# Swapping side chains on a nanobody that covers a calponin-homology domain

The surface in play is a patch of helix with greasy side chains, a few polar neighbors and a positively charged arginine, bordered by a short loop. It belongs to a calponin-homology (CH) domain-containing protein from Clupeocephala, a large group of bony fishes, and the sequence used here may be only one domain of it. The binder is a nanobody, a single small antibody domain that reaches its target mainly through three loops, CDR1 to CDR3. All the structures and binding outcomes below are computed predictions, not laboratory measurements.

Target: MCVCVVVCLCVGPAMDWRSVQGVPRLRPIAGIKRKASPAVTSAPICPPSATAPSTKNVKQMLLDWCRAKTEPYEGVDIHNFSSSWKDGIAFCALVHRFFPDAFEYSILNPNKPRDNFQLAFSTAERLAGCPPLLDADDLIQMDEPDWKCVYTYIQEFYRCLVEKGLVKTKKQP

Starting nanobody: QVQLVESGGALVQPGGSLRLSCAASGFTSPPLAMRWYRQAPGKEREWVAGMTVVIDTTSYEDSVKGRFTISRDDARNTVYLQMNSLKPEDTAVYYCNVLDEDSYWGQGTQVTVSS

Structure prediction before any mutation:
């Protein structure tokens, strides 16, 4: 079970998760405990239609973020947190969007999912400090990735990017 | 601490071959990528060839495909660039680059292709 719930600060934005594989912490409205800075208490990260804090709104906002960041990438069409990530190209595209000098995207092969997973997770770990929460060998043995595990990983990647200053939250400045 | 030392640059005639070496020290584990760049006088440094180490995959800039080969020798902690069928436009300072948590550069080795 890899469910991660982040607080959407509809009085301000939010994002939080912790706990790896096993018992992901659920955070309904009460704050997940990172340095939730006071500055994050105002404008939501999400669009106006996501003003109500709920797990559905936060999950959809993260999915939309993934889609927006990978829009220029060939071979990627992210519409869920499961089958869209099966060949590993979506992970590579998302990581490459923030670290374009790390590897050559155009030579990646969707028929080599293990390589694609390893490349994305290793790159995110070394350059963003994102812990390698998913195991490439486990992923290739599934018909499709577990959506909760992918969602948890992407939340952590997002958090790491924010911490590195590579993603700017739309929280009250 | 990571140090990269290139060697093997020389003056060579068109059509000739040359093998560049980059001796790396200070790595505790394999890096993410090992690359070669070059910079001709008055031009910006440009990527030539790369190896994505974790998936053991090589890639090349279009103008060098089929002529240049990147490889590595883990026992000697060395990355190589075999350059065949050299042309005058290959004249440049060649730099070794290693990507890990940071990007590390060597000081370069001069390759000159001329009659």
């Amino acid at each position: 079970m890899c469910v991660c719930v982040v607080v959407c600060l509809c009085v301000g934005p939010a994002m939080d998760w912790r706990s790896v594989q096993g018992v992901p912490r659920l955070r309904p409205i009460a704050g997940i405990k990172r340095k939730a800075s006071p500055a994050v208490t105002s404008a939501p990260i999400c669009p106006p239609s996501a003003t109500a804090p709920s797990t559905k709104n936060v999950k959809q906002m993260l999915l939309d973020w993934c889609r927006a960041k990978t829009e220029p990438y060939e071979g990627v069409d992210i519409h869920n947190f499961s089958s869209s990530w099966k060949d590993g190209i979506a992970f590579c595209a998302l990581v490459h969007r923030f670290f374009p000098d790390a590897f050559e995207y155009s030579i990646l092969n969707p028929n080599k999912p293990r390589d694609n997973f390893q490349l994305a997770f290793s790159t995110a770990e070394r350059l963003a400090g994102c812990p390698p929460l998913l195991d490439a060998d486990d992923l290739i043995q599934m018909d499709e990735p577990d959506w909760k595990c992918v969602y948890t990983y992407i939340q952590e990647f997002y958090r790491c990017l924010v911490e590195k200053g590579l993603v700017k939250t739309k929280k009250q400045p | 601490q990571v140090q990269l030392v290139e060697s093997g640059g020389a003056l060579v005639q068109p059509g000739g071959s040359l093998r560049l070496s980059c001796a790396a020290s200070g790595f505790t584990s394999p890096p993410l990528a090992m690359r070669w760049y070059r910079q001709a006088p008055g031009k910006e440094r440009e990527w030539v060839a790369g190896m994505t180490v974790v998936i053991d995959t090589t890639s090349y800039e279009d103008s060098v495909k089929g002529r240049f080969t990147i490889s590595r020798d883990d026992a000697r902690n060395t990355v190589y660039l075999q350059m065949n069928s050299l042309k005058p436009e290959d004249t440049a300072v060649y730099y070794c680059n290693v990507l890990d948590e940071d990007s590390y550069w060597g000081q370069g080795t001069q390759v000159t292709v001329s009659s």

Residues are numbered sequentially along each chain. On the target, the helical part of the patch includes I107, D115, L119, S122, T123, R126 and L127, and the loop contributes D101 and A102. In the starting model, the binder's CDR1 places L32 against S122, T123, R126 and L127, while the R35 side chain hydrogen-bonds to the backbone of D101. CDR2 covers L119 and its neighbors with T52, V54 and I55, and S59 sits on I107. In CDR3, L99 rests on A102 and L127, and D100 forms a salt bridge with R126.

Each design below is compared with the parent, the best design so far.

## S29G + T52A + D100G

This design changes all three loops. In the parent, S29 (CDR1) only grazes the target's R126, T52 (CDR2) packs against L119, and D100 (CDR3) pairs its negative charge with R126. The design ranks far worse, and the parent stays. The model no longer settles on a trustworthy placement, so new contacts can't be read. Losing the charge at 100 may contribute, but the three swaps aren't separated.

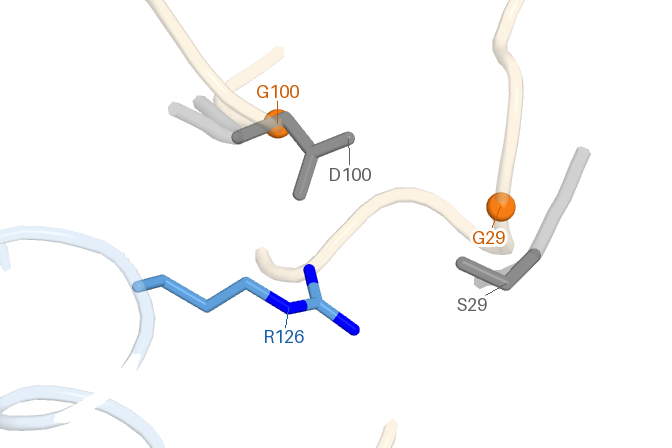
Close-up of S29G and D100G laid onto the parent's pose, with old side chains gray, new ones orange and the target's R126 blue. In every panel, a dashed line is a polar contact in that particular model; the discussion ignores those that don't recur across predictions.

## V54G

V54, in CDR2, packs against the target's L119. Glycine replaces its side chain with a single hydrogen. Predicted binding is sharply reduced, with no reliable pose, and the parent is kept. The likely reason is the loss of a greasy side chain facing a greasy leucine.

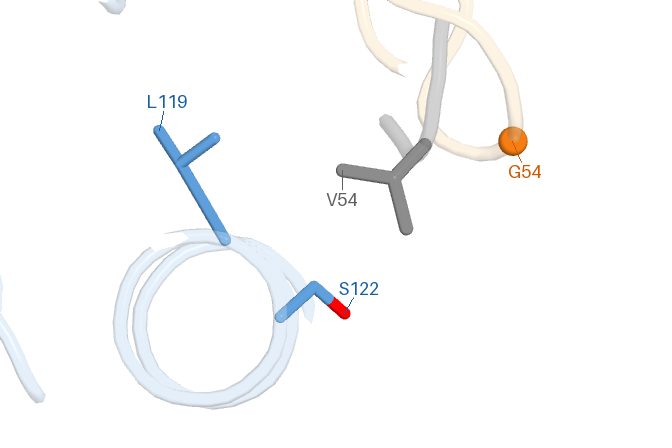
Close-up of V54G laid onto the parent's pose, with the target's L119 and S122.

## T52G

Two positions earlier in the same loop, T52 also rests on L119. Here it becomes glycine. This design ranks far worse than the parent, which carries on unchanged. Again the model offers no dependable placement. Glycine removes the contacting side chain and makes the loop more flexible, and either could plausibly hurt.

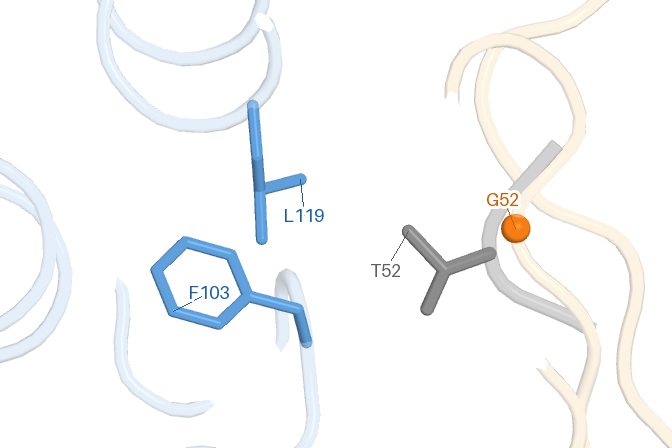
Close-up of T52G laid onto the parent's pose, with the target's F103 and L119.

## S29T + R35D + L99N

S29 lightly touches the target's R126, R35 hydrogen-bonds to the backbone of D101, and L99 packs on A102 and L127. The swaps put threonine, aspartate and asparagine in their places. Predicted binding drops by a large margin, the pose can't be trusted, and the parent remains. Aspartate at 35 would put a negative charge near the target's own D101, and asparagine at 99 is polar where leucine was greasy. Either may matter, but the combination can't assign blame.

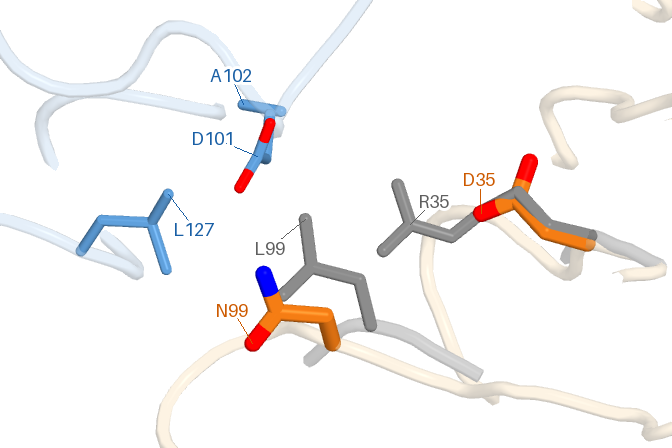
Close-up of R35D and L99N laid onto the parent's pose, with the target's D101, A102 and L127.

## R35T

This swap changes R35 alone, replacing the long, positively charged side chain that bonds to D101's backbone with a short, neutral one. The result ranks far worse, so the parent holds its place. No trustworthy pose emerges. Threonine can still hydrogen-bond, but it is probably too short to replace arginine's reach.

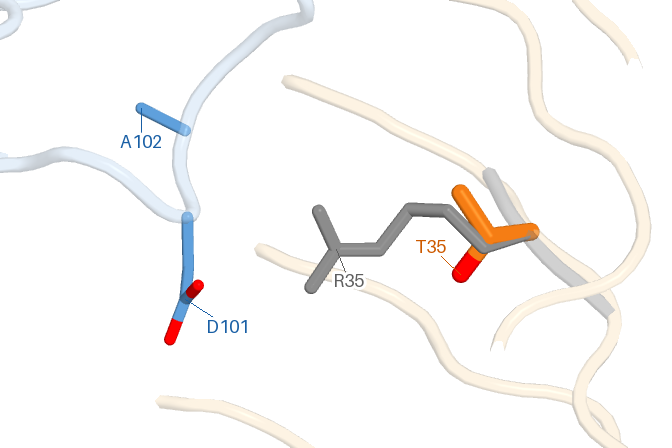
Close-up of R35T laid onto the parent's pose, with the target's D101 and A102.

## R35K

Lysine at the same position keeps the positive charge and much of the length of R35, which bonds to the backbone of D101. Predicted binding is reduced, though not as drastically as with threonine, and the parent stays. K35 still makes the hydrogen bond to D101's backbone, so the listed contact doesn't explain the drop. One possibility is that arginine's broader charged group, which can form more hydrogen bonds, suits this spot better.

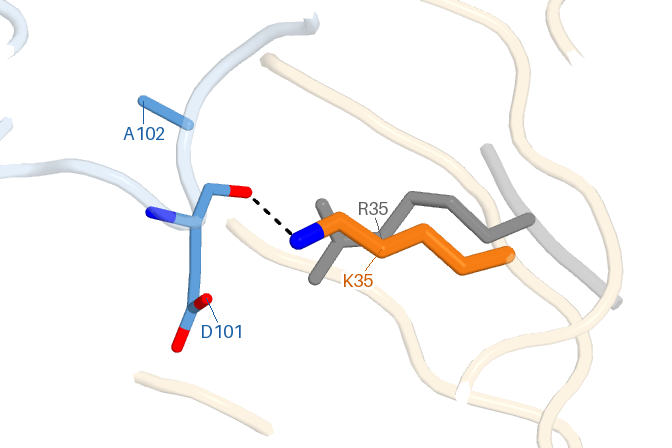
Close-up of R35K, with the target's D101 and A102.

## T52N

T52 packs against the target's L119, and here it becomes asparagine, which is slightly larger and more polar. This design ranks better and becomes the new parent. N52 makes only light contact with A102, F103 and L119, so it touches more residues but none of them firmly. The contacts don't clearly account for the gain.

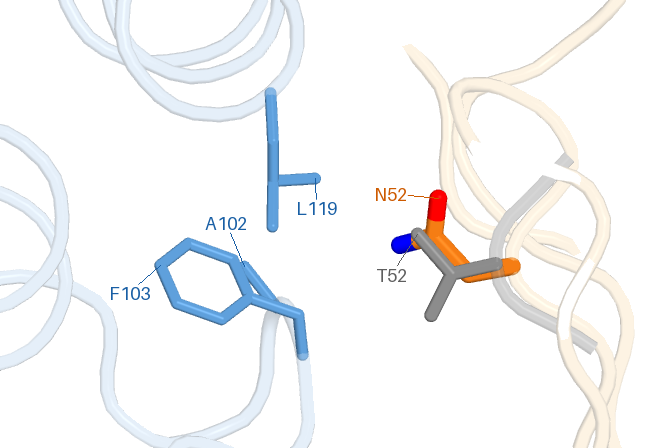
Close-up of T52N, with the target's A102, F103 and L119.

## I55V

With N52 now in place, attention moves to I55 in CDR2, which packs on the target's D115 and L119. Valine is also greasy but one carbon smaller. Predicted binding falls far below the parent's, and the swap is dropped. The model gives no confident placement. The lost carbon may leave the contact with L119 less well filled.

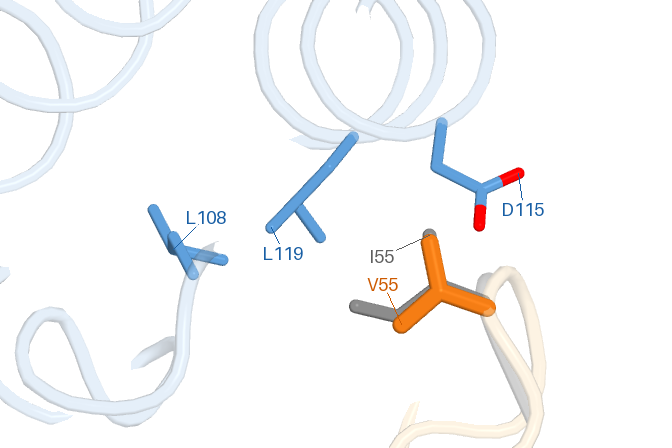
Close-up of I55V laid onto the parent's pose, with the target's L108, D115 and L119.

## L32I

L32, in CDR1, lies across the target's S122, T123, R126 and L127. Isoleucine has the same number of atoms but branches closer to the backbone. It ranks far worse, and the parent is retained. There is no reliable pose to inspect. Since size and greasiness barely change, side-chain shape is the likelier issue.

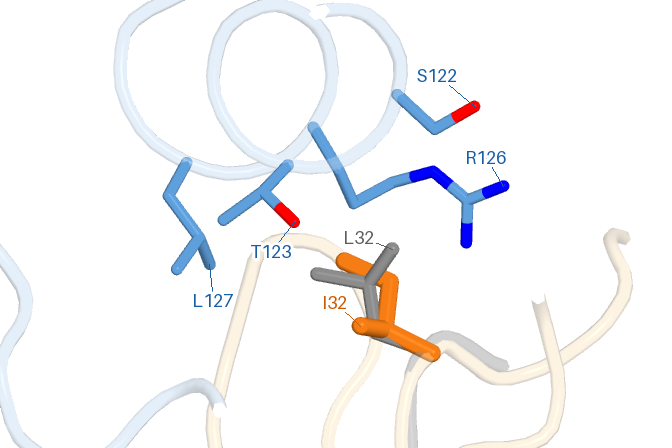
Close-up of L32I laid onto the parent's pose, with the target's S122, T123, R126 and L127.

## L99I

The same exchange comes next in CDR3, where L99 packs on the target's A102 and L127. Predicted binding is greatly reduced, and the parent goes forward as it was. The pose is again too uncertain to interpret. As with L32, shape is a reasonable suspect, because isoleucine is just as greasy as leucine.

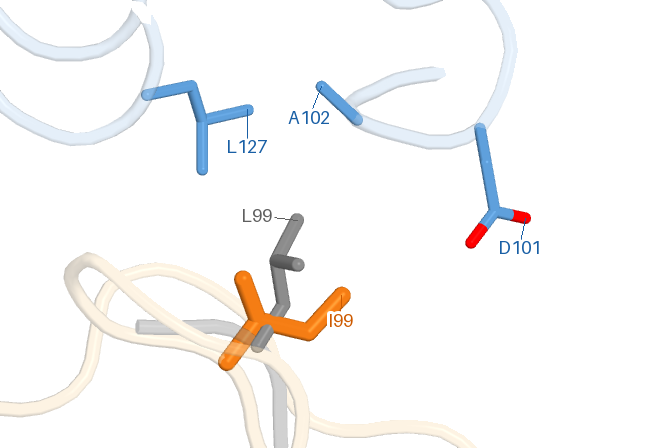
Close-up of L99I laid onto the parent's pose, with the target's D101, A102 and L127.

## R35Y

In the current parent, R35 both hydrogen-bonds to the backbone of D101 and forms a salt bridge with that residue. Tyrosine replaces the charge with an aromatic ring. The design ranks far worse, leaving the parent in place. The nanobody takes up a different pose, and Y35 has no lasting contact with the target. Tyrosine carries no positive charge to pair with D101, which probably weakens the original arrangement.

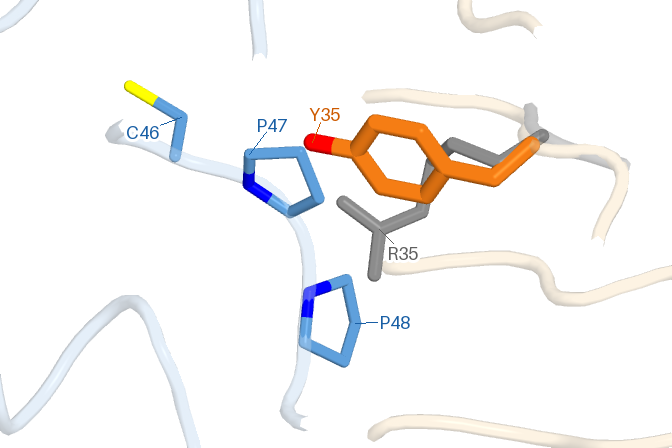
Close-up of R35Y with the old binder laid onto the new pose, and the target's C46, P47 and P48.

## L99V

L99 packs on the target's A102 and L127, and valine shortens it. Predicted binding is far weaker, and the parent stands. This time there is a pose to examine, and it has shifted. V99 now sits on the target's D101. The binder's W47 gains packing on I107, its S103 reaches D101, and its E101 forms a salt bridge with R126. In exchange, L32 loses T123 and D100 loses its salt bridge with R126. The smaller side chain may no longer hold CDR3 in its former place.

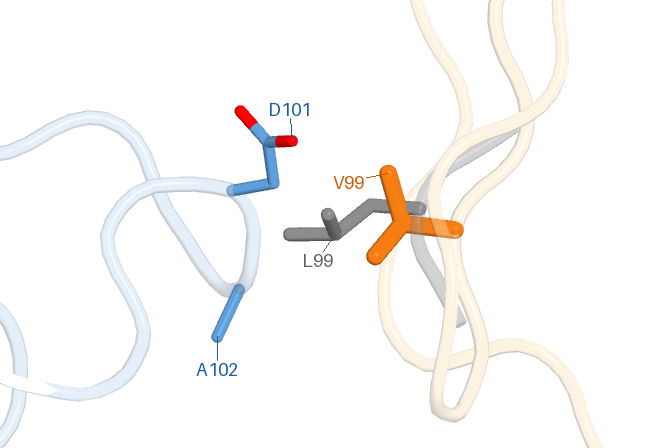
Close-up of L99V with the old binder laid onto the new pose, and the target's D101 and A102.

## D56S + T57I + D102E

Two of these swaps are in CDR2 and one is in CDR3. In the parent, the binder's D56 and D102 have no steady contact with the target, while T57 lightly touches I107. The combination ranks better and becomes the new parent. I57 now packs on I107, a greasy side chain against another, which is a plausible source of the gain. S56 and E102 still make no steady contact, but their effects weren't tested separately.

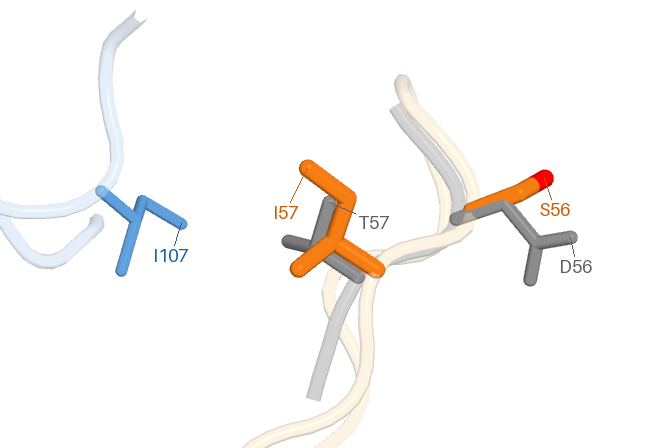
Close-up of D56S and T57I, with the target's I107.

## A33S

A33, in CDR1, has no steady contact with the target. Serine adds a small polar hydroxyl. Predicted binding is reduced, and the parent stays. S33 does gain a light touch on the target's A102, so the contacts don't explain the loss.

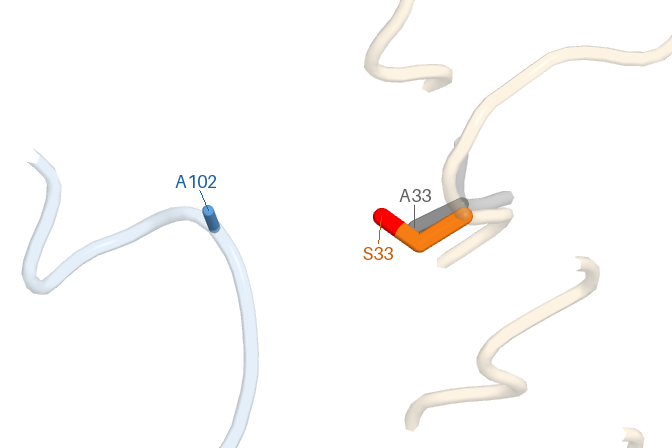
Close-up of A33S, with the target's A102.

## P31A

P31 grazes the target's R126 from CDR1. Alanine is smaller and lacks proline's rigid ring. This design ranks far worse, so P31 is kept. A31 still grazes R126, but the overall pose shifts. Proline's stiffness may help hold CDR1 in shape.

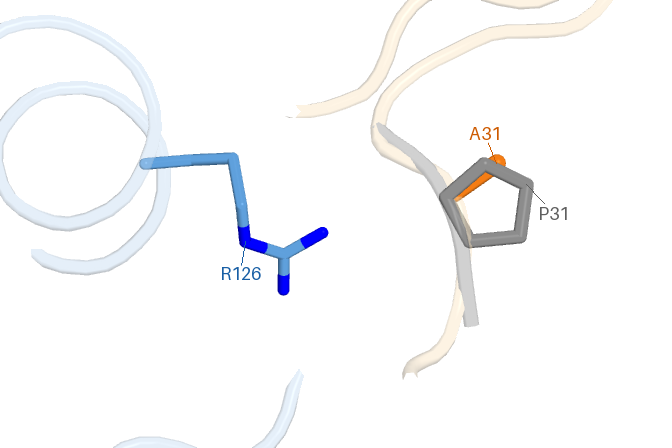
Close-up of P31A with the old binder laid onto the new pose, and the target's R126.

## I55V, in the new parent

The earlier valine swap returns, now alongside I57 and its companions. I55 still packs on D115 and L119. Predicted binding is again much reduced, and the parent is unchanged. Here the model does give a readable pose: V55 keeps both contacts and adds Q118, N52 packs on L119, and S59 on I107. However, the neighboring V54 loses its packing on Q118 and L119. The smaller side chain may disturb how the loop sits.

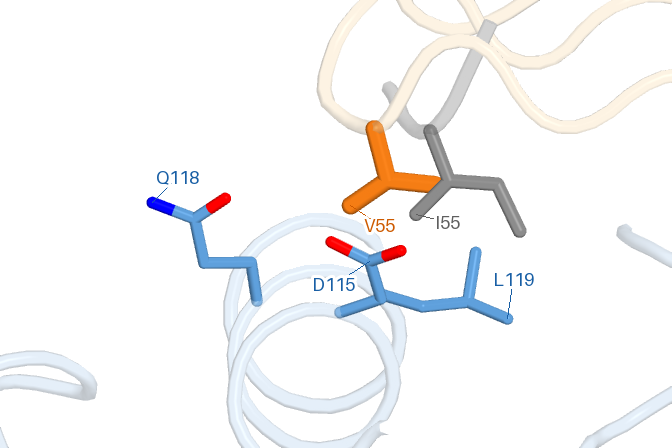
Close-up of I55V in the new parent, with the target's D115, Q118 and L119.

## S29T + V54I + N52T

S29 grazes the target's R126, N52 lightly touches A102, F103 and L119, and V54 packs on Q118, L119 and S122. These swaps restore threonine at 52 and enlarge V54 by one carbon. The design ranks far worse, and the parent remains. T29 grazes R126 as before, T52 loses A102, and I54 packs only on Q118. The bulkier isoleucine may fit poorly, but the three swaps can't be told apart.

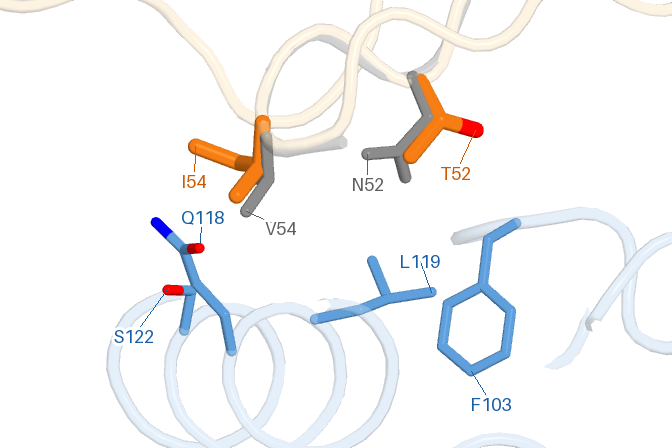
Close-up of N52T and V54I with the old binder laid onto the new pose, and the target's F103, Q118, L119 and S122.

## E101R

The binder's E101, in CDR3, lightly touches the target's R126 and L127. Arginine reverses its charge and lengthens it. Predicted binding is improved, and the design becomes the new parent. R101 packs on R126, a firmer contact than before. Charge alone would argue against pairing two arginines, so the reason for the gain remains uncertain.

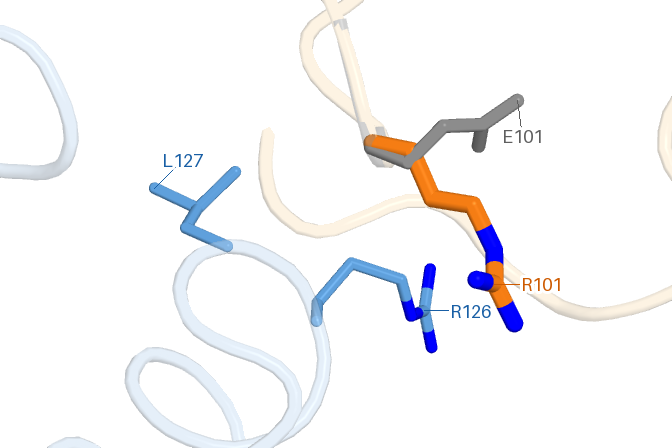
Close-up of E101R, with the target's R126 and L127.

## The best design

That design is the overall best, and it ranks far better than the starting nanobody. It carries T52N, D56S, T57I, E101R and D102E.

Final nanobody: QVQLVESGGALVQPGGSLRLSCAASGFTSPPLAMRWYRQAPGKEREWVAGMNVVISITSYEDSVKGRFTISRDDARNTVYLQMNSLKPEDTAVYYCNVLDRESYWGQGTQVTVSS

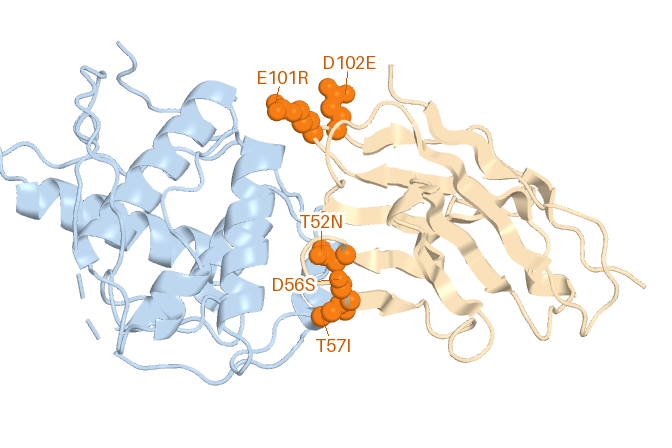
The whole final complex, with the target pale blue, the binder pale orange and the side chains that differ from the start shown as orange spheres.

## What this target wants from a binder

The predictions favor greasy side chains of particular shapes over the helix. Leucine is preferred at 32 and 99, where even isoleucine fares far worse, and isoleucine at 55, where valine fails in two different parents. Position 54 favors valine over glycine; isoleucine there was tested only in company. Isoleucine at 57 gives the target's I107 a greasy partner, though its benefit came bundled with two other swaps.

Near the target's D101, arginine at 35 is the clear preference. Lysine is the mildest replacement tested, while threonine and tyrosine are far worse. Around R126, the final model keeps the salt bridge from D100, but its loss was tested only alongside other changes. Arginine at 101 is also favored, despite facing a like charge.

At 52, asparagine beats threonine and glycine is strongly disfavored. In CDR1, proline at 31 and alanine at 33 are best left alone. The broader caution is to avoid trimming or reshaping the greasy contacts, and not to judge a swap by its contacts alone: several designs keep theirs and still rank worse.